Designing a minibinder against a HEPN domain-containing protein

The target is a HEPN domain-containing protein from Ignavibacteriales, with the sequence: MLSLATNRIYYSIFYAISAVSIKDNFSTSKHKKLLGWLYKNYINTDILPKEFGKMIYACFENREKSDYDFLFELTKEEINGYYELAKKFFNAVTKILDV

The starting binder has the sequence: MYKKKVRKYLAKQANVMKEMSDDYSKFLANGDDKEKRKFIKTAAKNLKSLRKLLKLIIEELDKEEEEEKKK

The two are predicted to dock like this:
């Protein structure tokens, strides 16, 4: 159950960042490059809090662990953090559409 | 059972992710403004469905913790 959620969180965040980057005329299929773009343009400029950058980086690591360890599970605190991150990205992505 | 509500929503959430992934692929193949906005729309829809999935998981974990403490 929770290992499936790890994949859902990871891909949902990747596609959310992709949606934001496409607004700024940047696109890449390379996940590491997309994360670097987010840091440069949103985390390091304080548009997104640095704690969200940490959570997104951990999400990439947790996806790798989930691929090798079927017993890997997110903590309740991590799930709650990703819930708040999804809320932030939802607001950002829907704001793109409101123009 | 505790997992039933979450398992049901996992299937619904998977359908939203597939719709989003398909729209992203169409955008990559032909990146006009129509396909770009369509992908952005399904990305937002997916984030909404993810939030609901995560909320249901949190509720399930809260129930499990409360029951284990009392037993």
């Amino acid at each position: 159950m929770l290992s499936l959620a790890t994949n859902r969180i990871y891909y949902s965040i990747f596609y959310a960042i992709s949606a934001v980057s496409i607004k700024d005329n940047f696109s890449t299929s390379k996940h590491k490059k997309l994360l670097g773009w987010l840091y440069k343009n949103y985390i390091n400029t304080d548009i997104l809090p640095k704690e969200f950058g940490k959570m997104i980086y951990a999400c990439f690591e947790n996806r790798e662990k989930s691929d090798y360890d079927f017993l890997f599970e997110l903590t309740k605190e991590e799930i709650n953090g990703y819930y708040e991150l999804a809320k932030k990205f939802f607001n950002a992505v829907t704001k793109i559409l409101d123009v | 059972m505790y997992k039933k509500k979450v398992r049901k929503y996992l299937a619904k959430q998977a359908n939203v992710m597939k719709e989003m992934s398909d729209d992203y692929s169409k955008f990559l193949a032909n990146g006009d403004d129509k396909e770009k906005r369509k992908f952005i729309k399904t990305a937002a829809k997916n984030l909404k469905s993810l939030r609901k999935l995560l909320k249901l998981i949190i509720e399930e974990l809260d129930k499990e913790e409360e029951e284990e403490k009392k037993k």

All structures and binding effects described here come from computation rather than measurement.

The first trial swaps the binder's Y24→E, and the variant is predicted to bind less strongly than its parent sequence, the starting design. Both side chains lie against target Y15, but glutamate puts a charge where an aromatic ring was, a likely poor match for that neighbour. The hydrogen bond from binder S21 to target Y15 also disappears.

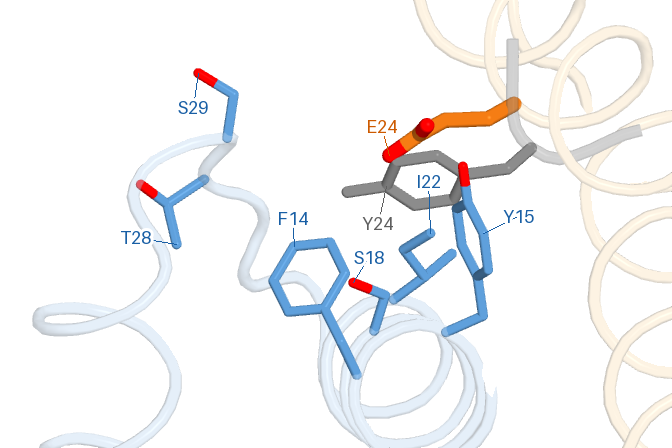
Y24→E near target F14, Y15, S18 and I22, with the old side chain gray, the new one orange and target residues blue. Throughout, dashed lines are the polar contacts of just the one model drawn; only those that persist from model to model count as bonds in the text.

The next trial combines L10→Y, L28→M and R51→A, which are expected to make the binder superior to the parent sequence. In the first helix, Y10 keeps leucine's backbone hydrogen bond to target R8, rests against M1, L4 and R8, and hydrogen-bonds to the backbone of M1 and A5. M28 newly reaches target S27, while A51, in the second helix, gives up most of arginine's contact around target Y83. The credit cannot be divided, and all three swaps enter the parent sequence.

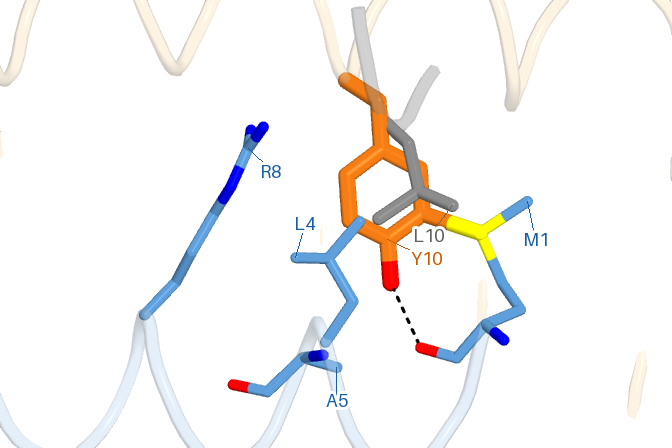
L10→Y beside target M1, L4, A5 and R8.

What K36→N, I40→E and A44→V produce is essentially unaltered predicted binding. N36 loses lysine's hydrogen bonds to target N25 and the I22 backbone, and E40 keeps target L97 but lets go of K23. The larger V44 reaches target F90, T94 and V99, which may offset those losses. The parent sequence is retained.

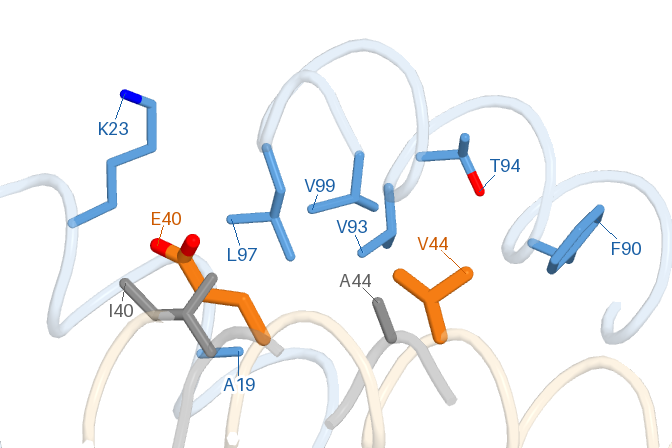
I40→E and A44→V near target K23, F90, T94, L97 and V99.

The variant with R7→M, M28→S and A51→F is predicted to bind far less strongly. M7 settles against target M1, and F51 against target Y83 and K87. However, the short S28 no longer reaches target S27, and binder V6 and Y10 lose their packing against target M1. Added hydrophobic bulk need not help when existing contacts give way.

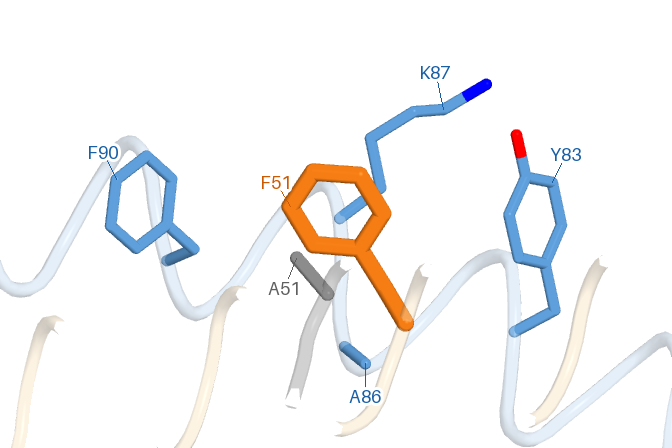
A51→F beside target Y83, A86, K87 and F90.

In terms of modelled binding, S21→A leaves the binder on par with the parent sequence. Serine's hydrogen bond to target Y15 gives way to nonpolar contact with the same residue, apparently a fair exchange in this background. The swap is not kept.

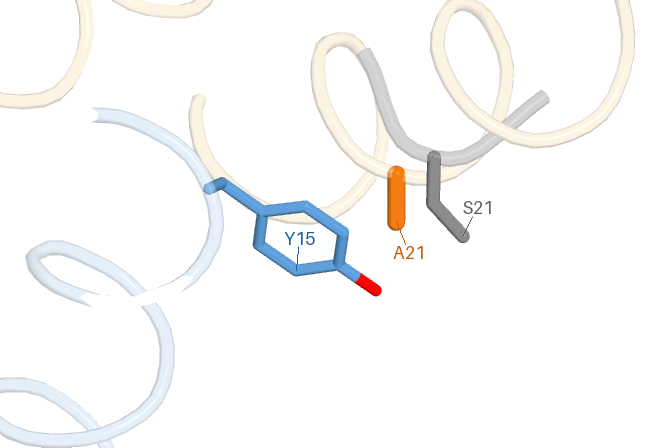
S21→A beside target Y15.

L47→W produces much weaker predicted binding. Leucine, in the middle of the second helix, nestles among target A16, F90 and V93, whereas tryptophan keeps only F90. Its large, rigid ring system is probably too big for this hydrophobic hollow.

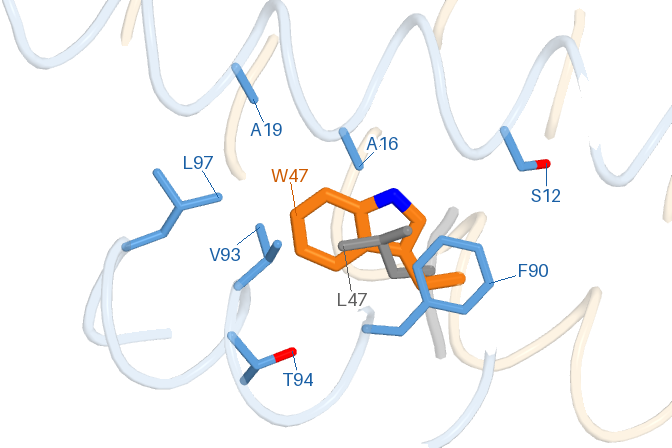
L47→W near target A16, F90 and V93.

The variant with A14→V, F39→E and L47→I is expected to bind far less strongly. No reliable bound arrangement emerges, so only the old contacts are known. Binder A14 grazes target R8, F39 covers target Y15, S18, A19 and I22, and L47 fills its hollow. Putting a charge on the largely nonpolar patch beneath F39 is a plausible cause, though the other swaps may contribute.

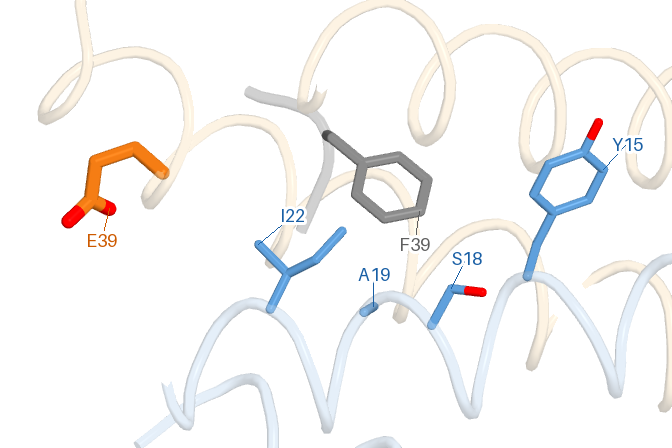
F39→E near target Y15, S18, A19 and I22, with the variant laid onto the earlier design's pose.

In predicted binding to the target, Y10→R, L50→F and I58→R make the binder inferior to the parent sequence. R10 loses tyrosine's hold on target M1 and A5 and brings a positive charge close to target R8, where repulsion is likely. F50 keeps leucine's partners and adds target S12, but R58 retains N80 while losing the target's I79 and Y83.

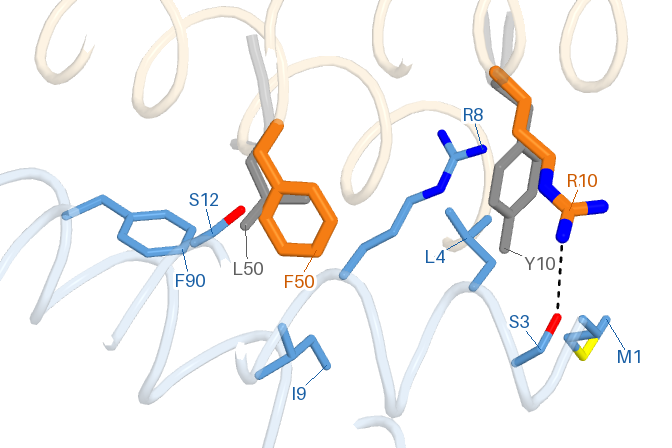
Y10→R and L50→F near target L4, R8, I9, S12 and F90.

What Y24→Q, M28→L and L54→I produce is much weaker predicted binding. Q24 keeps target Y15 but loses S18, and L28 only brushes target S27. I54 preserves leucine's contacts with target I9 and Y83 and adds F90. Removing the ring at 24 and the reach at 28 may explain the decline, although isoleucine's branching could also fit poorly.

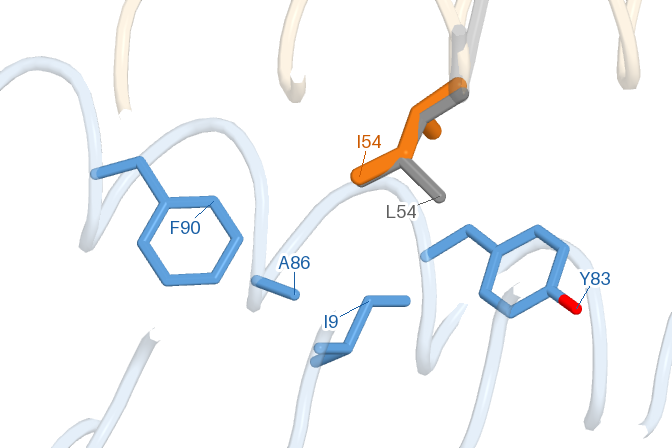
L54→I among target I9, Y83, A86 and F90.

The Q13→N variant is predicted to bind about as strongly as the parent sequence, which stays unchanged. Asparagine is shorter than glutamine, but its amide still hydrogen-bonds to target R8.

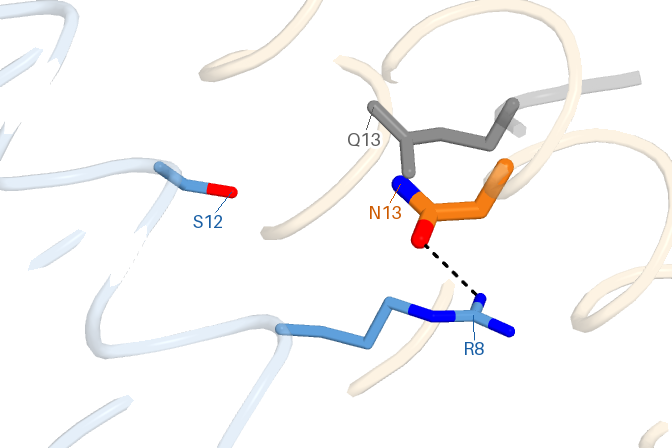
Q13→N near target R8 and S12.

Together, I40→L, L50→S and K55→N are expected to leave the binder level with the parent sequence. L40 trades target L97 for A19. S50 gives up target R8 and I9 but hydrogen-bonds to S12, and N55 leaves target Y83 to hydrogen-bond with K87. New polar contacts may compensate for lost packing, but the swaps are not carried forward.

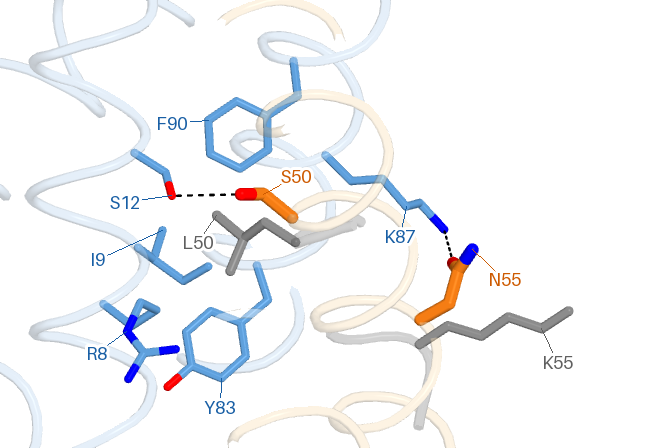
L50→S and K55→N near target I9, S12, Y83 and K87.

Y10→L, F27→T and L54→W produce far weaker predicted binding. L10 retains only the backbone hydrogen bond to target R8, and T27 scarcely reaches target I22, against which phenylalanine rested. W54 finds the same partners as leucine, target I9 and Y83, despite its bulk. Lost aromatic contacts and crowding at 54 are both possible causes.

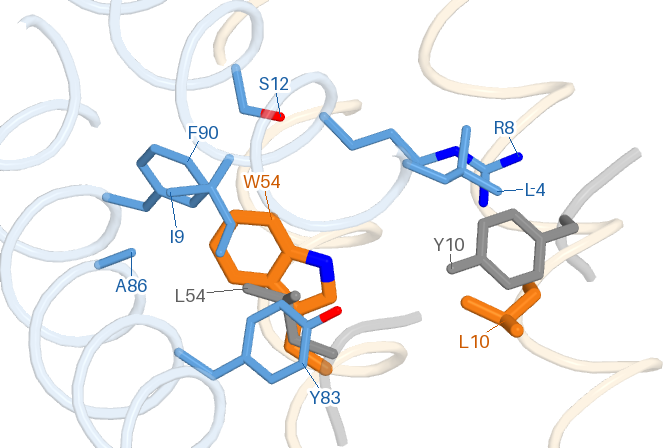
L54→W and Y10→L near target L4, R8, I9 and Y83.

The M28→N variant is predicted to bind less strongly. Methionine lies against S27 in a target loop, while the shorter, polar asparagine only skims it. This isolated swap suggests that methionine's reach matters, in keeping with the earlier variants carrying serine or leucine here.

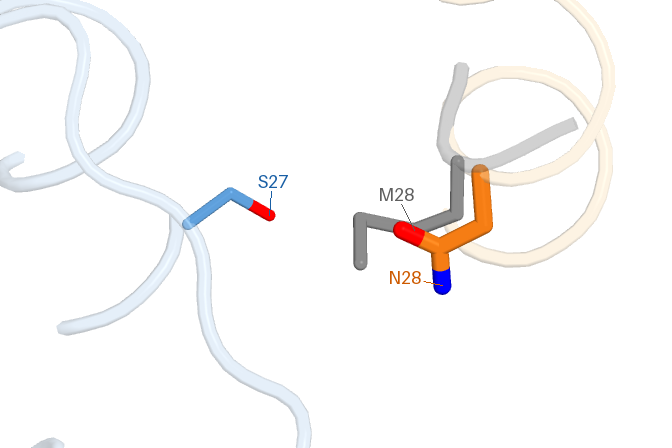
M28→N beside target S27.

With I40→T, L53→E and I57→M, the binder is expected to be inferior to the parent sequence. T40 exchanges target K23 for A19, E53 loses leucine's light touch on target R8, and M57 sits more firmly against target A5. Binder Y10 also slips away from target M1 and A5. These modest shifts point to no single cause.

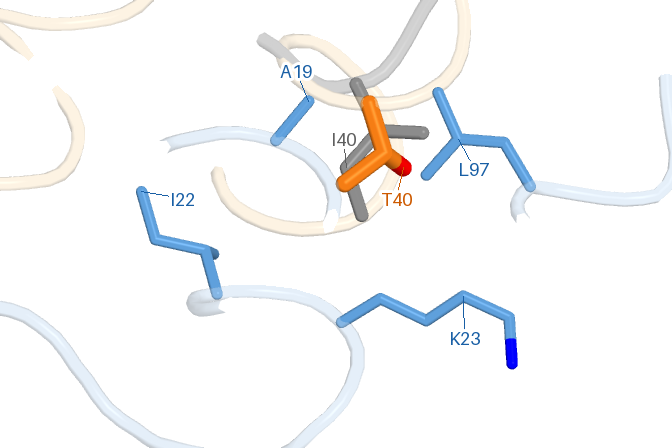
I40→T near target A19, I22, K23 and L97.

What L50→M produces is tighter predicted binding. Methionine meets the same target residues as leucine, R8, I9 and F90, so the contacts offer little direct explanation. Its flexible, unbranched chain may let the helices settle better, as binder M17, K48 and L54 gain target S12, T94 and A86, respectively. Y10's hydrogen bonds to the backbone of target M1 and A5 vanish, suggesting that they are dispensable. M50 joins the parent sequence.

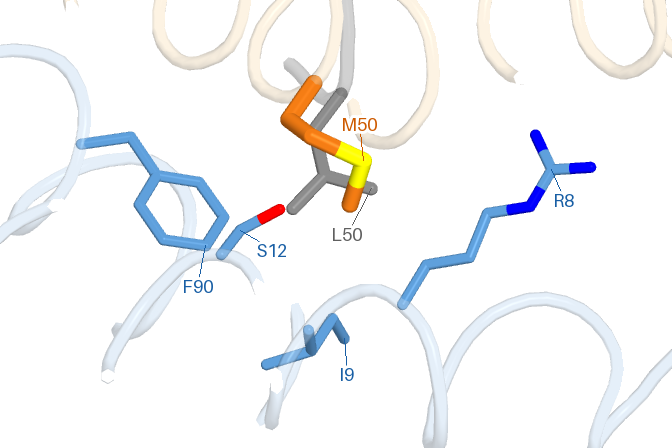
L50→M among target R8, I9, S12 and F90.

The variant with Y2→W, V6→T and D62→K is predicted to bind more strongly. In the binder's N-terminal loop, W2 lies against target M1 and A5, where tyrosine made no lasting contact. T6 loses valine's slight contact with target L4, and K62 loses aspartate's hydrogen bond to target N80. Tryptophan's broad ring is a plausible contributor, but it is not tested alone. All three swaps pass into the parent sequence.

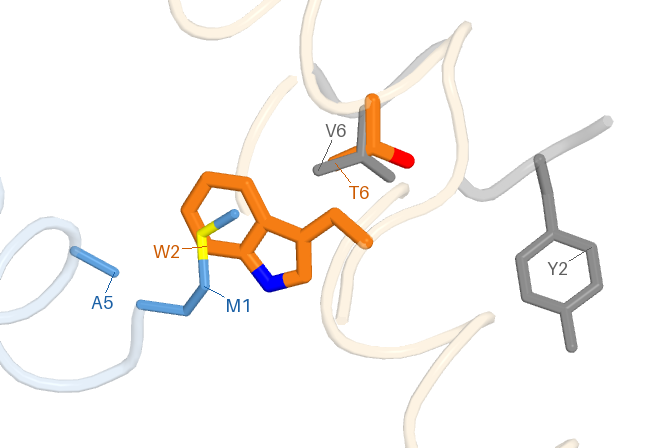
Y2→W and V6→T near target M1 and A5, with the old binder laid onto the new pose.

Tried in this parent sequence, S21→A makes the binder far inferior in modelled binding. The hydrogen bond to target Y15 is lost, and this time alanine only grazes F14 and Y15. Binder Y10 and Q13 also lose their hydrogen bonds to target R8, and M17 leaves it too, suggesting that the first helix shifts. A swap tolerated in one background can be costly in another.

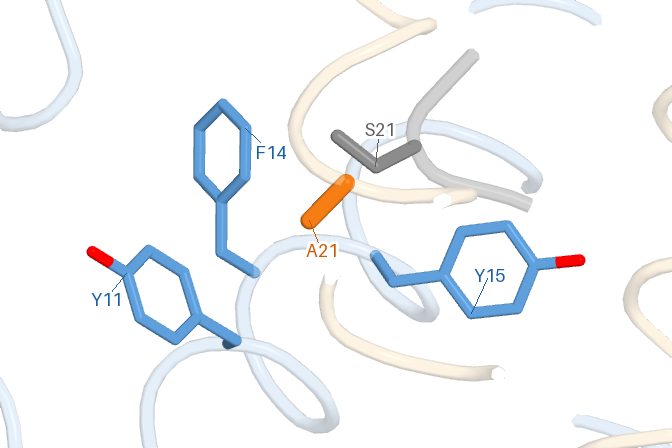
S21→A near target Y11, F14 and Y15, with the old binder laid onto the new pose.

Revisiting Q13→N produces about the same predicted binding as the parent sequence. The amide again hydrogen-bonds to target R8. Binder K62 gains a salt bridge to target E84 without evident benefit, and the swap is not kept.

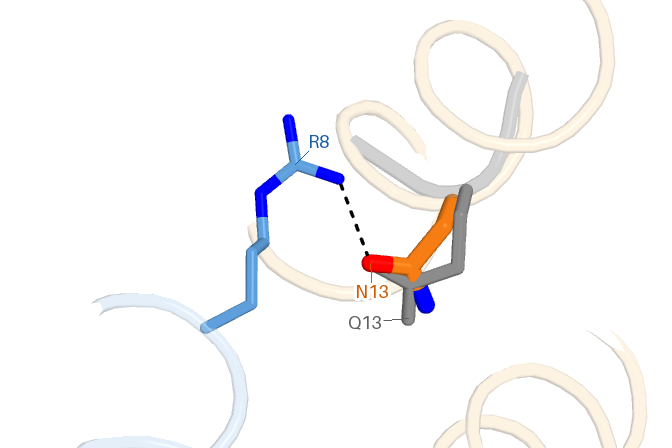
Q13→N beside target R8.

The best design carries Y2→W, V6→T, L10→Y, L28→M, L50→M, R51→A and D62→K. It has a confidently modelled interface and is predicted to bind far better than the start. Its sequence is: MWKKKTRKYYAKQANVMKEMSDDYSKFMANGDDKEKRKFIKTAAKNLKSMAKLLKLIIEELKKEEEEEKKK

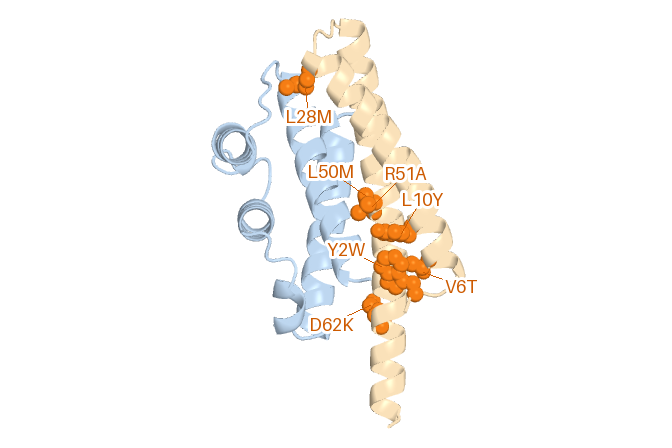
The final complex, with the target pale blue, the binder pale orange and side chains that differ from the start as orange spheres.

Against this target, the predictions favor two helices with well-fitted hydrophobic side chains. On the second helix, that means leucine at 47 against target A16, F90 and V93, and flexible methionine at 50 against target R8, I9 and F90. F39 over target Y15 and I22, and L54 beside target I9 and Y83, also look worth keeping, though they are changed only alongside other swaps.

On the first helix, the predictions favor tyrosine at 10 and either amide at 13 beside target R8, serine at 21 and an aromatic ring at 24 beside target Y15, and methionine at 28 reaching target S27. Tryptophan at 2 may usefully cover target M1 and A5. The predictions argue against tryptophan at 47, glutamate at 24 and shorter side chains at 28, and, more tentatively, against a negative charge at 39 or a positive one at 10.